The target is a DUF5615 domain-containing protein from the PVC group.

Target sequence: MRFIIHGTTASPAIAEALLRHGHKVVSAEEAKIAPDGLPIEFFAACHKAQVDVLTTDAEMADAPFQTPVKFDRSLVFLQLAGGDIEQDDAVDRLFERYKRLTPGRMYTVTETRVKIRQLPGQS

Starting nanobody, numbered sequentially along the chain: EVQLVESGGGLVQAGESLRLSCAASGSNFTYYSMGWYRQPPGKQREGVAAIKSDGRRRYAESVKGRFAISKANAKNTVYLQMNSLRPEDTAVYYCKVRRFDSHYWGQGTQVTVSS

The two are predicted to dock like this:
């Protein structure tokens, strides 16, 4: 899977863990994502680039539920209070359980659990 | 039943060293991720160091170069060597082991570093 990593608290450990699980990391430049856009513009750009999203930002993770946007990929929200140790472990826990993520779903990874929620349907 | 017993905590002066041990029983821990977490007074618990089942090690930035994690597979024991201790390292230190969705915590051991 090809992931964009989002969030000011995102550790470099996330990218390392994604690569270790056989995934790729895509830069914002490669995906043609403006650095100062609205969350819905971010998800629309990710849809156009056909990349999956991993974010540490609760507001970004919530955006598809607040405003309609075309985004048919998967969304990962690392809902954690910690840094490198916790974020590395969270990526490991997700991909130990699911080798591939299902499009149209949001995966919330807490310190102990992985929760799954359907993203809003495409209109 | 998985049981974790921490030892090696105590009161020390700044600049001194301590070695924490965590003896794990009730399973074969070859395939577990093992690590140390700490809870400073009035703060949230935070990760300190981890050793993955494949031997990869990770450290919190605040302890890099001062702390070293290791394990003795034959003894099912994980260690934390803490050198150049600072007052801000004062916390309850917890051993944790994890495999898949199974998470096990020790009772915690107090480390107090006086200036």

Every structure and binding outcome here is computed, and none has been measured.

Q: Is the nanobody's Lys52Thr + Arg58Tyr variant worth synthesizing for tighter binding?

A: No, it is predicted to bind far worse than the starting design, our reference. In CDR2, Lys52 forms salt bridges with the target's Asp88, Asp89 and Asp92, and Arg58 with its Glu16 and Asp88. The variant cannot be placed reliably, plausibly because two neutral side chains leave this acidic surface without partners.

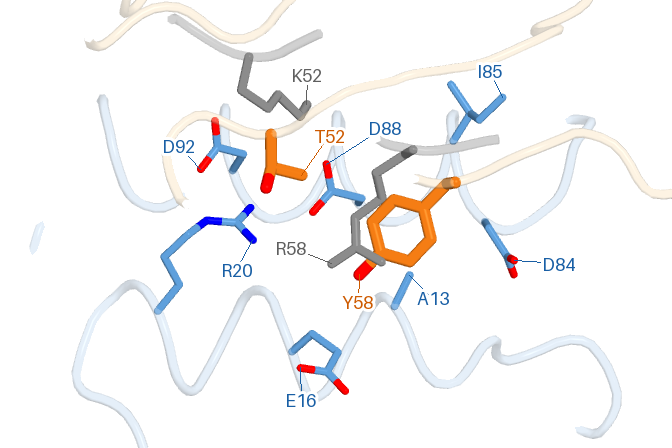
Lys52Thr + Arg58Tyr near the target's Glu16, Asp88 and Asp92, with old side chains gray, new ones orange and target residues blue. In every panel, a dashed line is a polar contact in that particular model; a bond that most other predictions lack is treated as absent in the text.

Q: Is Ser33Arg + Arg58Val a stronger or weaker binder than the reference?

A: Stronger, by prediction, and it becomes the reference. Ser33 in CDR1 has no steady contact, whereas arginine pairs with the target's Asp88, Asp89 and Asp92 and hydrogen-bonds to its Ile85 backbone. Val58 gives up Arg58's salt bridges but rests against the target's Ile85 and Asp88, and puts no positive charge beside its Arg20. Either mutation could contribute.

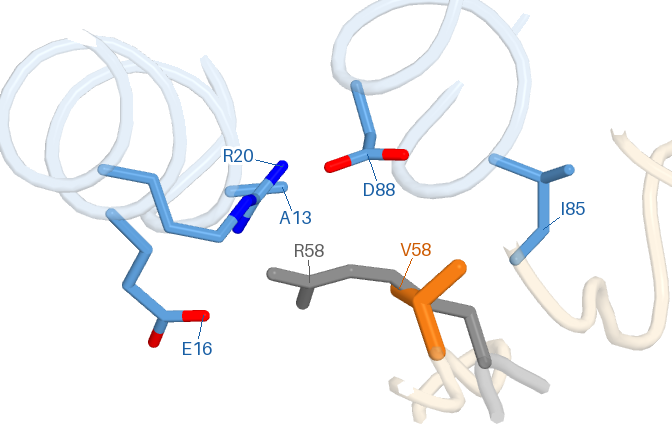
Arg58Val with the target's Glu16, Arg20, Ile85 and Asp88.

Q: Consider Val58Ile + Asp101Lys. Does it raise, lower or preserve binding?

A: It lowers predicted binding sharply, and no trustworthy arrangement emerges. Asp101 in CDR3 forms a salt bridge with the target's Arg97, which lysine would probably repel. Isoleucine might also crowd the space valine fills beside the target's Ile85 and Asp88.

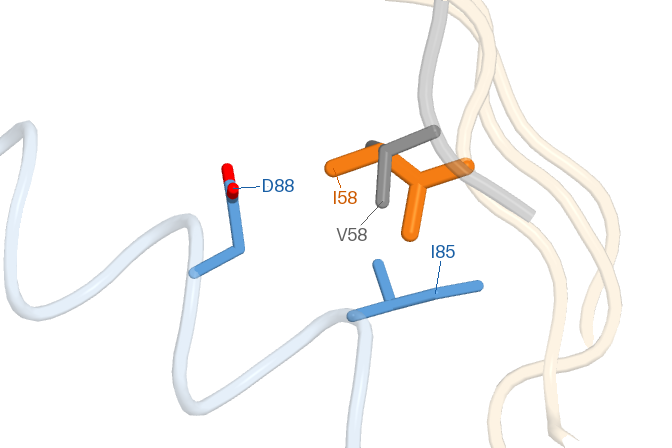
Val58Ile beside the target's Ile85 and Asp88.

Q: Is Lys52Pro + Asp54Ser likely to make the binder stickier?

A: Yes, it is predicted to be stickier, and both mutations carry forward. Lys52 bridges to the target's Asp88 and Asp92 but sits near its positive Arg20. Proline lies against Arg20 without that repulsion, and Ser54 grazes it where aspartate had no steady contact. With the binder's Arg33 already serving the aspartates, the lysine may have become dispensable.

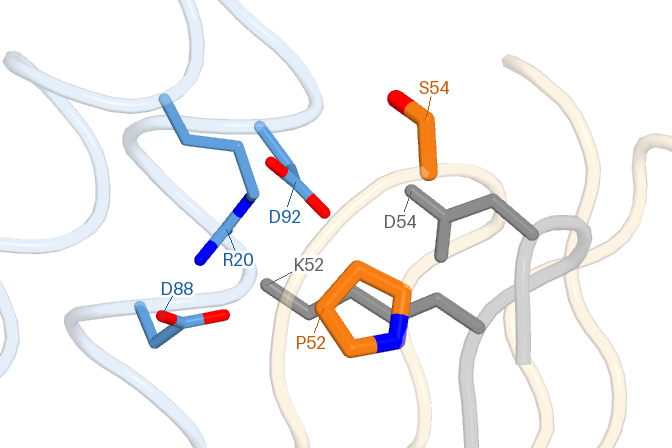
Lys52Pro + Asp54Ser with the target's Arg20, Asp88 and Asp92.

Q: Is Arg33Asn + Phe100Gly predicted to strengthen or weaken binding?

A: It is predicted to weaken it greatly. Asn33 offers a hydrogen bond to the target's Asp92 in place of arginine's salt bridges across the acidic cluster. In CDR3, Phe100 leans on the target's Glu96, while glycine hardly reaches it. The lost charge is a likely cause, though the lost ring may add to it.

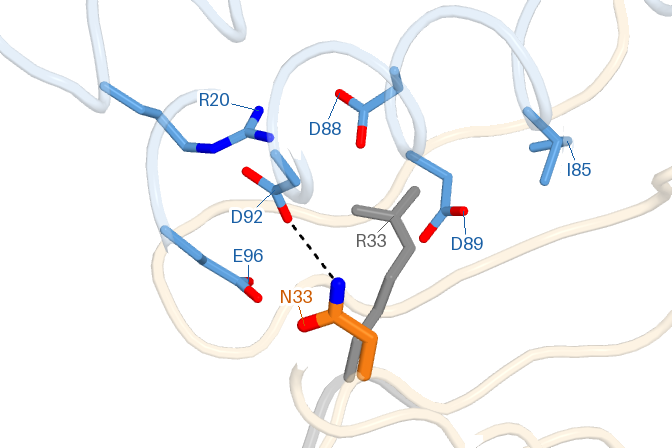
Arg33Asn facing the target's Asp88, Asp89 and Asp92.

Q: Would Asn28Asp + Arg33Ser + Ser54Asp be worth making for tighter binding?

A: No, it is expected to bind worse. Ser33 only brushes the target's Asp89, so the arginine's salt bridges disappear. Binder position 28 has no steady contact either way, and position 54 still just skims the target's Arg20. The binder's Pro52 and Val58 also lose some packing, suggesting that Arg33 helps seat its neighbors.

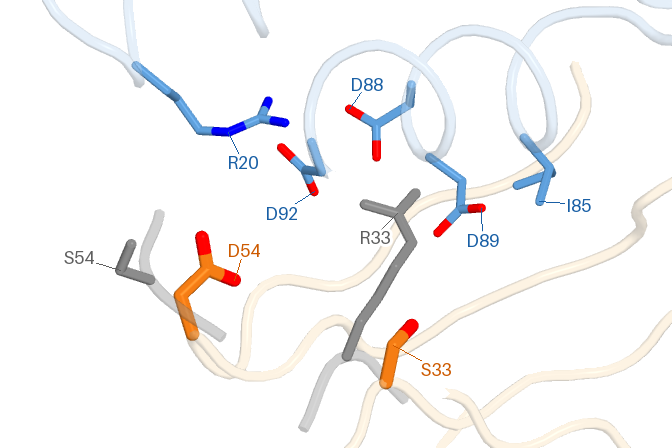
Arg33Ser + Ser54Asp with the target's Arg20, Asp88, Asp89 and Asp92.

Q: Does Asn28Pro + Phe100Leu bind more strongly or more weakly than the reference?

A: Neither; it is predicted to be about on par, so the reference stays. Position 28 in CDR1 remains off the interface. Leu100 trades phenylalanine's packing against the target's Glu96 for light contact with Arg93 and Glu96, so an aromatic ring seems unnecessary here.

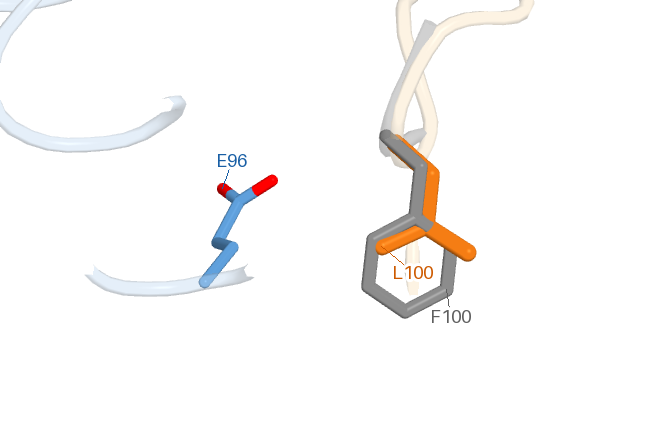
Phe100Leu beside the target's Glu96.

Q: Take Gly55Asp + Arg98Lys. Is binding raised, lowered or preserved?

A: It is lowered greatly in the prediction, which finds no dependable placement. Gly55 only skirts the target's Arg20, but Arg98 in CDR3 bridges to its Asp89 and Glu96 and lies along its Arg93. Lysine keeps the charge, yet may be unable to span those partners as arginine's broad guanidinium group does. Replacing a flexible glycine could also matter.

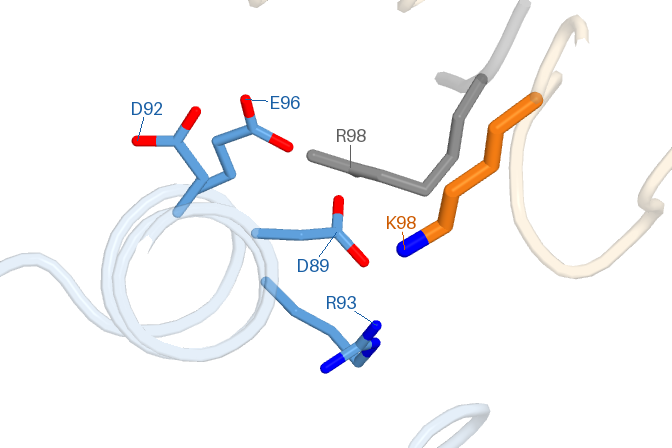
Arg98Lys among the target's Asp89, Asp92, Arg93 and Glu96.

Q: Should Arg33Gln + Ser54Arg make the binder stickier?

A: No, it is predicted to be much less sticky. Neutral Gln33 scarcely meets the target's Asp89 and forms none of arginine's salt bridges. Arg54 gains packing and a backbone hydrogen bond with the target's Arg20, which apparently cannot compensate. The binder's Glu61 also loses its backbone hydrogen bond with the target's Asp84.

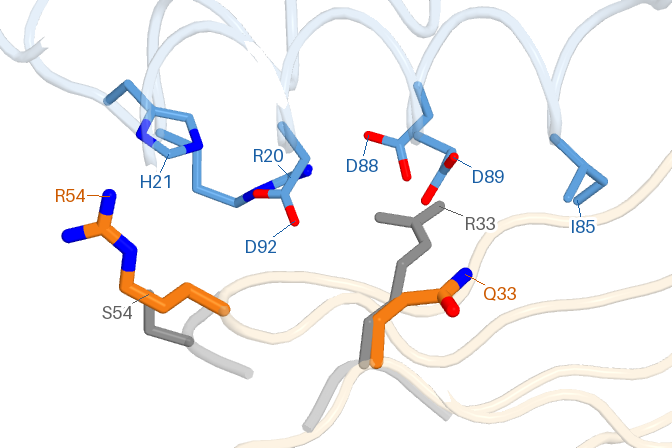
Arg33Gln + Ser54Arg with the target's Arg20, Asp88, Asp89 and Asp92.

Q: Is Arg33Lys + Ala50Arg predicted to strengthen or weaken binding?

A: It is predicted to weaken it substantially. Ala50 in CDR2 lightly touches the target's Ile85. Arg50 presses against that residue and takes over the salt bridges to Asp88, Asp89 and Asp92, while the binder's Lys33 pairs with the target's Glu96 instead. The acids still have partners, so the contacts do not readily explain the drop.

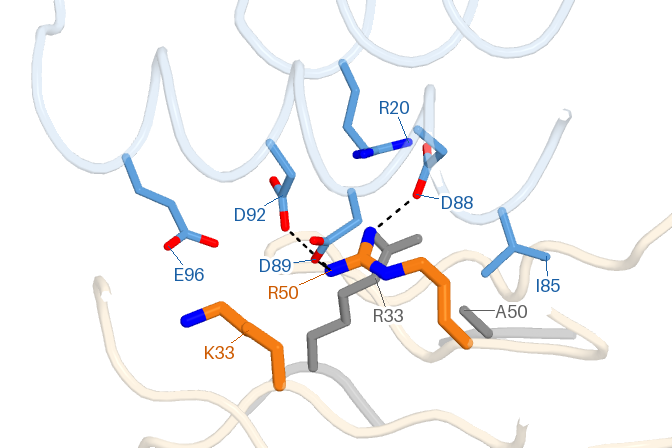
Arg33Lys + Ala50Arg with the target's Ile85, Asp88, Asp89, Asp92 and Glu96.

Q: Is Arg56Tyr + Val58Tyr worth synthesizing if the goal is tighter binding?

A: No, it is predicted to bind far worse. Position 56 shifts from a glancing contact with the target's Arg20 to one with Glu16. Tyr58 hydrogen-bonds to the target's Glu16, Arg20 and Asp88 and rests on Ala13, but gives up valine's packing with Ile85. The binder's Glu61 again loses its backbone hydrogen bond. Perhaps the larger ring shifts the fit, and burying polar groups costs more than the new bonds repay.

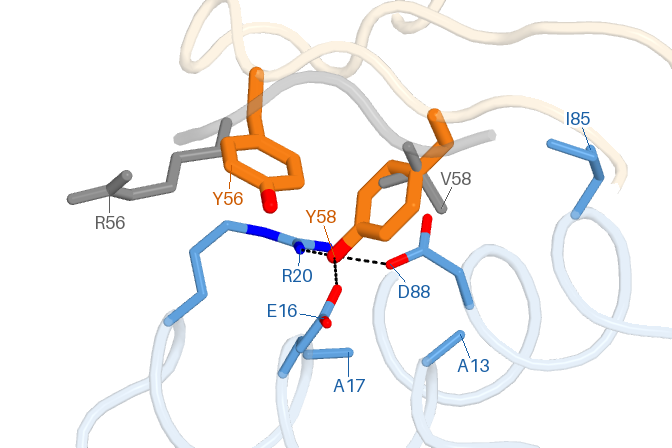
Arg56Tyr + Val58Tyr with the target's Ala13, Glu16, Arg20, Ile85 and Asp88.

Q: Is Ser54Tyr + Arg56Asp + Tyr59Phe a stronger or weaker binder than the reference?

A: Neither; predicted binding is about level, and the reference stands. Tyr54 settles against the target's Arg20, which serine only grazed, while Asp56 loses arginine's faint contact with it. Phe59, like tyrosine, brushes the target's Asp84 and Ile85. These CDR2 positions appear peripheral enough to tolerate quite different chemistry.

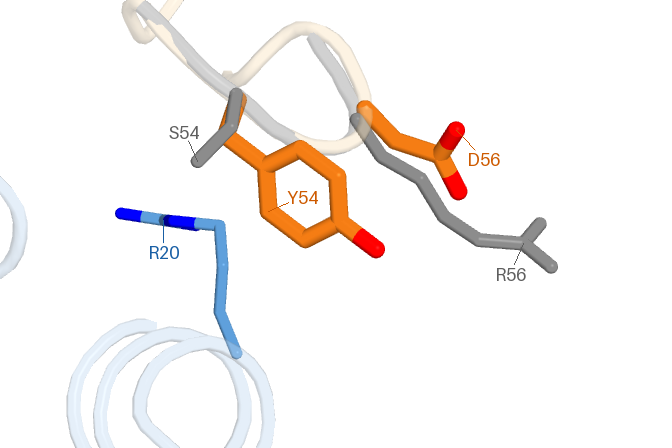
Ser54Tyr + Arg56Asp near the target's Arg20.

Q: Consider Met34Leu + Arg56Ser + Phe100Leu. Does it raise, lower or preserve binding?

A: It raises predicted binding, and this variant becomes the reference. Binder position 34 has no steady target contact before or after, position 56 still skims the target's Arg20, and Leu100 touches its Glu96 more lightly than phenylalanine did. The contacts do not explain the gain. Removing a positive charge near Arg20 might help, although the variant carrying Arg56Asp brought no gain.

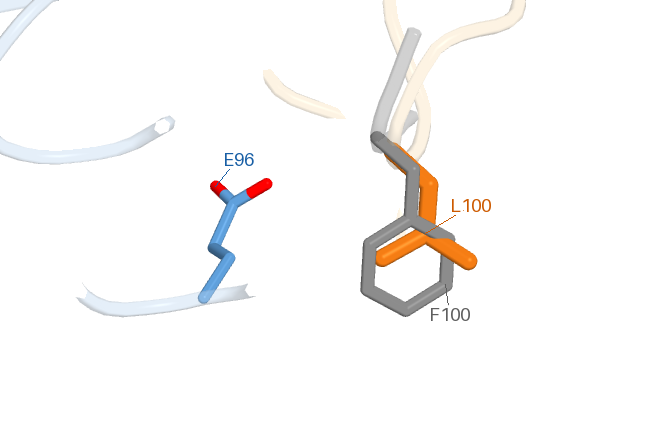
Phe100Leu next to the target's Glu96.

Q: Is Arg33Lys + Arg98Asn likely to make the binder stickier?

A: No, it is expected to be far less sticky. Lys33 keeps the salt bridges to the target's Asp88, Asp89 and Asp92, but Asn98 holds none of arginine's contacts with Asp89, Arg93 and Glu96. The binder's Asp101 also parts from the target's Arg97. New framework contacts, from Tyr37 to the target's Asp89 and Lys64 to its Asp84, seem a poor exchange for that CDR3 grip.

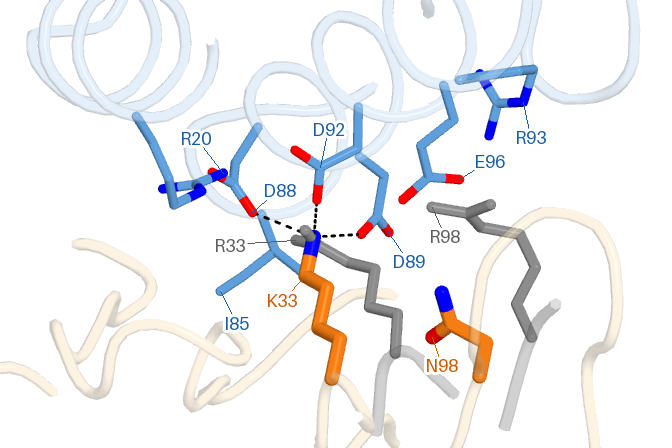
Arg33Lys + Arg98Asn with the target's Asp88, Asp89, Asp92, Arg93 and Glu96.

Q: Is Asn28Pro + Gly55Asp predicted to strengthen or weaken binding?

A: Neither; predicted binding stays about the same, and the reference is kept. Neither position contacts the target steadily, before or after. Since Asp55 is tolerated here, Arg98Lys becomes the likelier cause of the earlier drop, although the reference has changed since then.

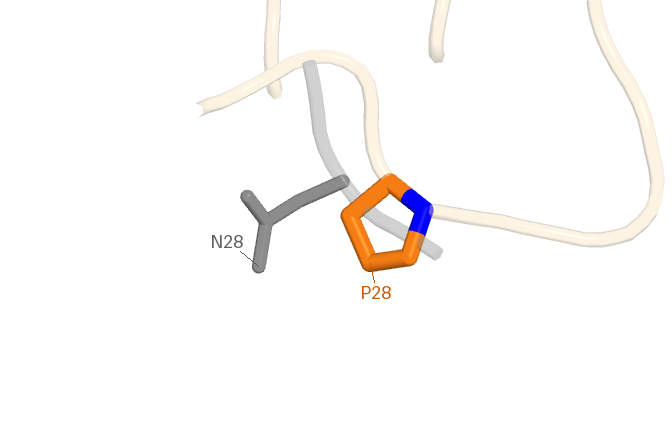
Asn28Pro, with no target residue close enough to be drawn.

Q: Would Ser53Pro + Gly55Asp be worth making for tighter binding?

A: Probably not; predicted binding looks unchanged, so the reference holds. Pro53 in CDR2 just reaches the target's Asp92, where serine had no steady contact, and position 55 stays clear. A glancing nonpolar contact presumably offers an aspartate little.

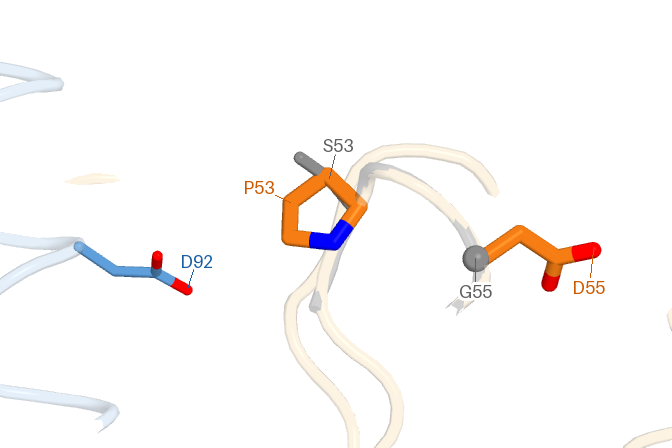
Ser53Pro + Gly55Asp near the target's Asp92.

Q: Does Ser53Pro + Arg57Thr bind more strongly or more weakly than the reference?

A: Neither; it is modelled as about equal and is not carried forward. Pro53 again grazes the target's Asp92, and position 57 has no steady contact as arginine or threonine. Positive charge seems to count mainly where it meets an acidic partner.

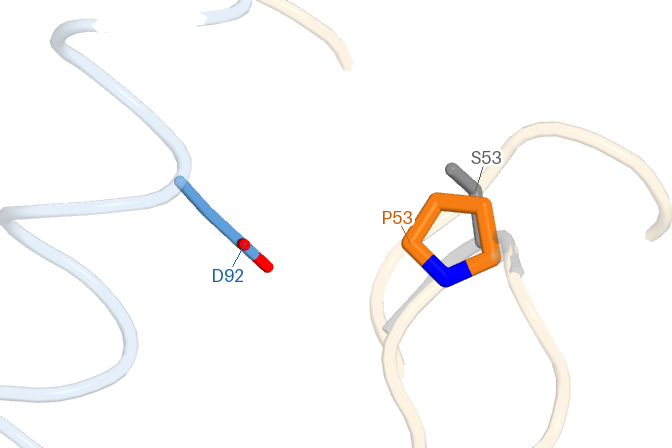
Ser53Pro beside the target's Asp92.

Q: Take Arg33Leu + Tyr59Asn. Is binding raised, lowered or preserved?

A: Predicted binding is lowered sharply. Leu33 rests against the target's Asp89 but cannot form arginine's salt bridges, leaving a greasy side chain at an acidic patch. The binder's Arg98 picks up the target's Asp92, apparently without making up the loss. Asn59 keeps tyrosine's faint contacts with the target's Asp84 and Ile85, so position 33 is the likelier cause.

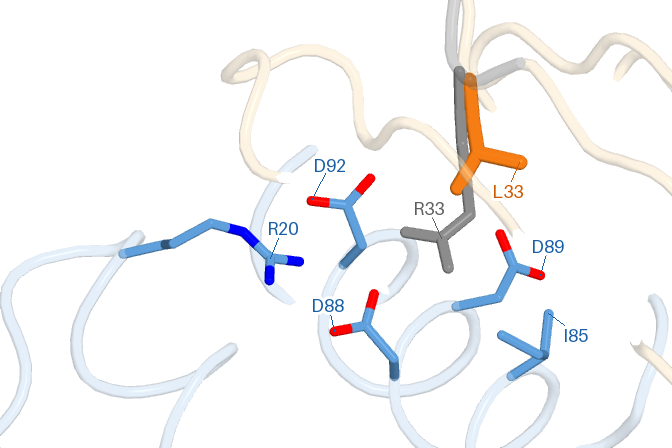
Arg33Leu facing the target's Asp88, Asp89 and Asp92.

The best design overall carries Ser33Arg + Met34Leu + Lys52Pro + Asp54Ser + Arg56Ser + Arg58Val + Phe100Leu. It is predicted to bind far better than the starting nanobody, with a confidently modelled interface.

Final sequence: EVQLVESGGGLVQAGESLRLSCAASGSNFTYYRLGWYRQPPGKQREGVAAIPSSGSRVYAESVKGRFAISKANAKNTVYLQMNSLRPEDTAVYYCKVRRLDSHYWGQGTQVTVSS

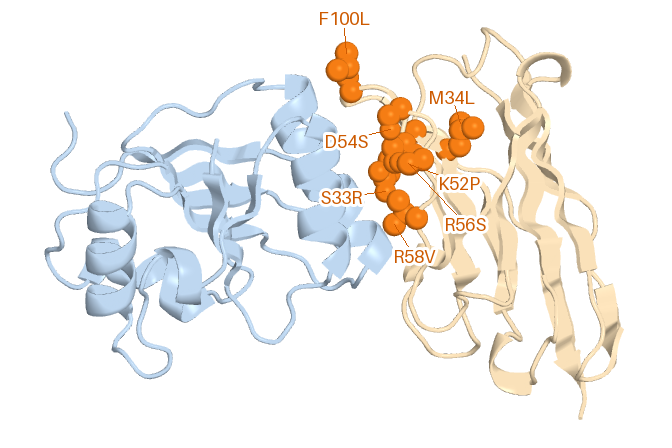
The whole final complex, with the target pale blue, the binder pale orange and the side chains that differ from the start as orange spheres.

Against this target, the predictions favor well-placed charges along the helix that carries Asp88, Asp89, Asp92, Glu96 and Arg97. The binder's Arg33 serves the aspartates, its Arg98 links Asp89 and Glu96, and its Asp101 pairs with Arg97. Every variant that replaces one of these ranks lower, even with lysine standing in for arginine, though each also carries another mutation.

Around the target's Ile85 and Arg20, the predictions favor compact, uncharged side chains: Val58 against Ile85 and Asp88, and Pro52 against Arg20. The framework completes the interface, with Tyr37 on the target's Ile85 and backbone hydrogen bonds joining Gly47 to its Glu86 and Glu61 to its Asp84. Binder positions 28, 53 to 57 and 100 appear more forgiving.

The predictions argue against neutralizing position 33 or 98, reversing the charge at 101, or enlarging the valine at 58. They also give little reason to add contacts for their own sake, since variants with new salt bridges or hydrogen bonds can still be predicted to bind far worse.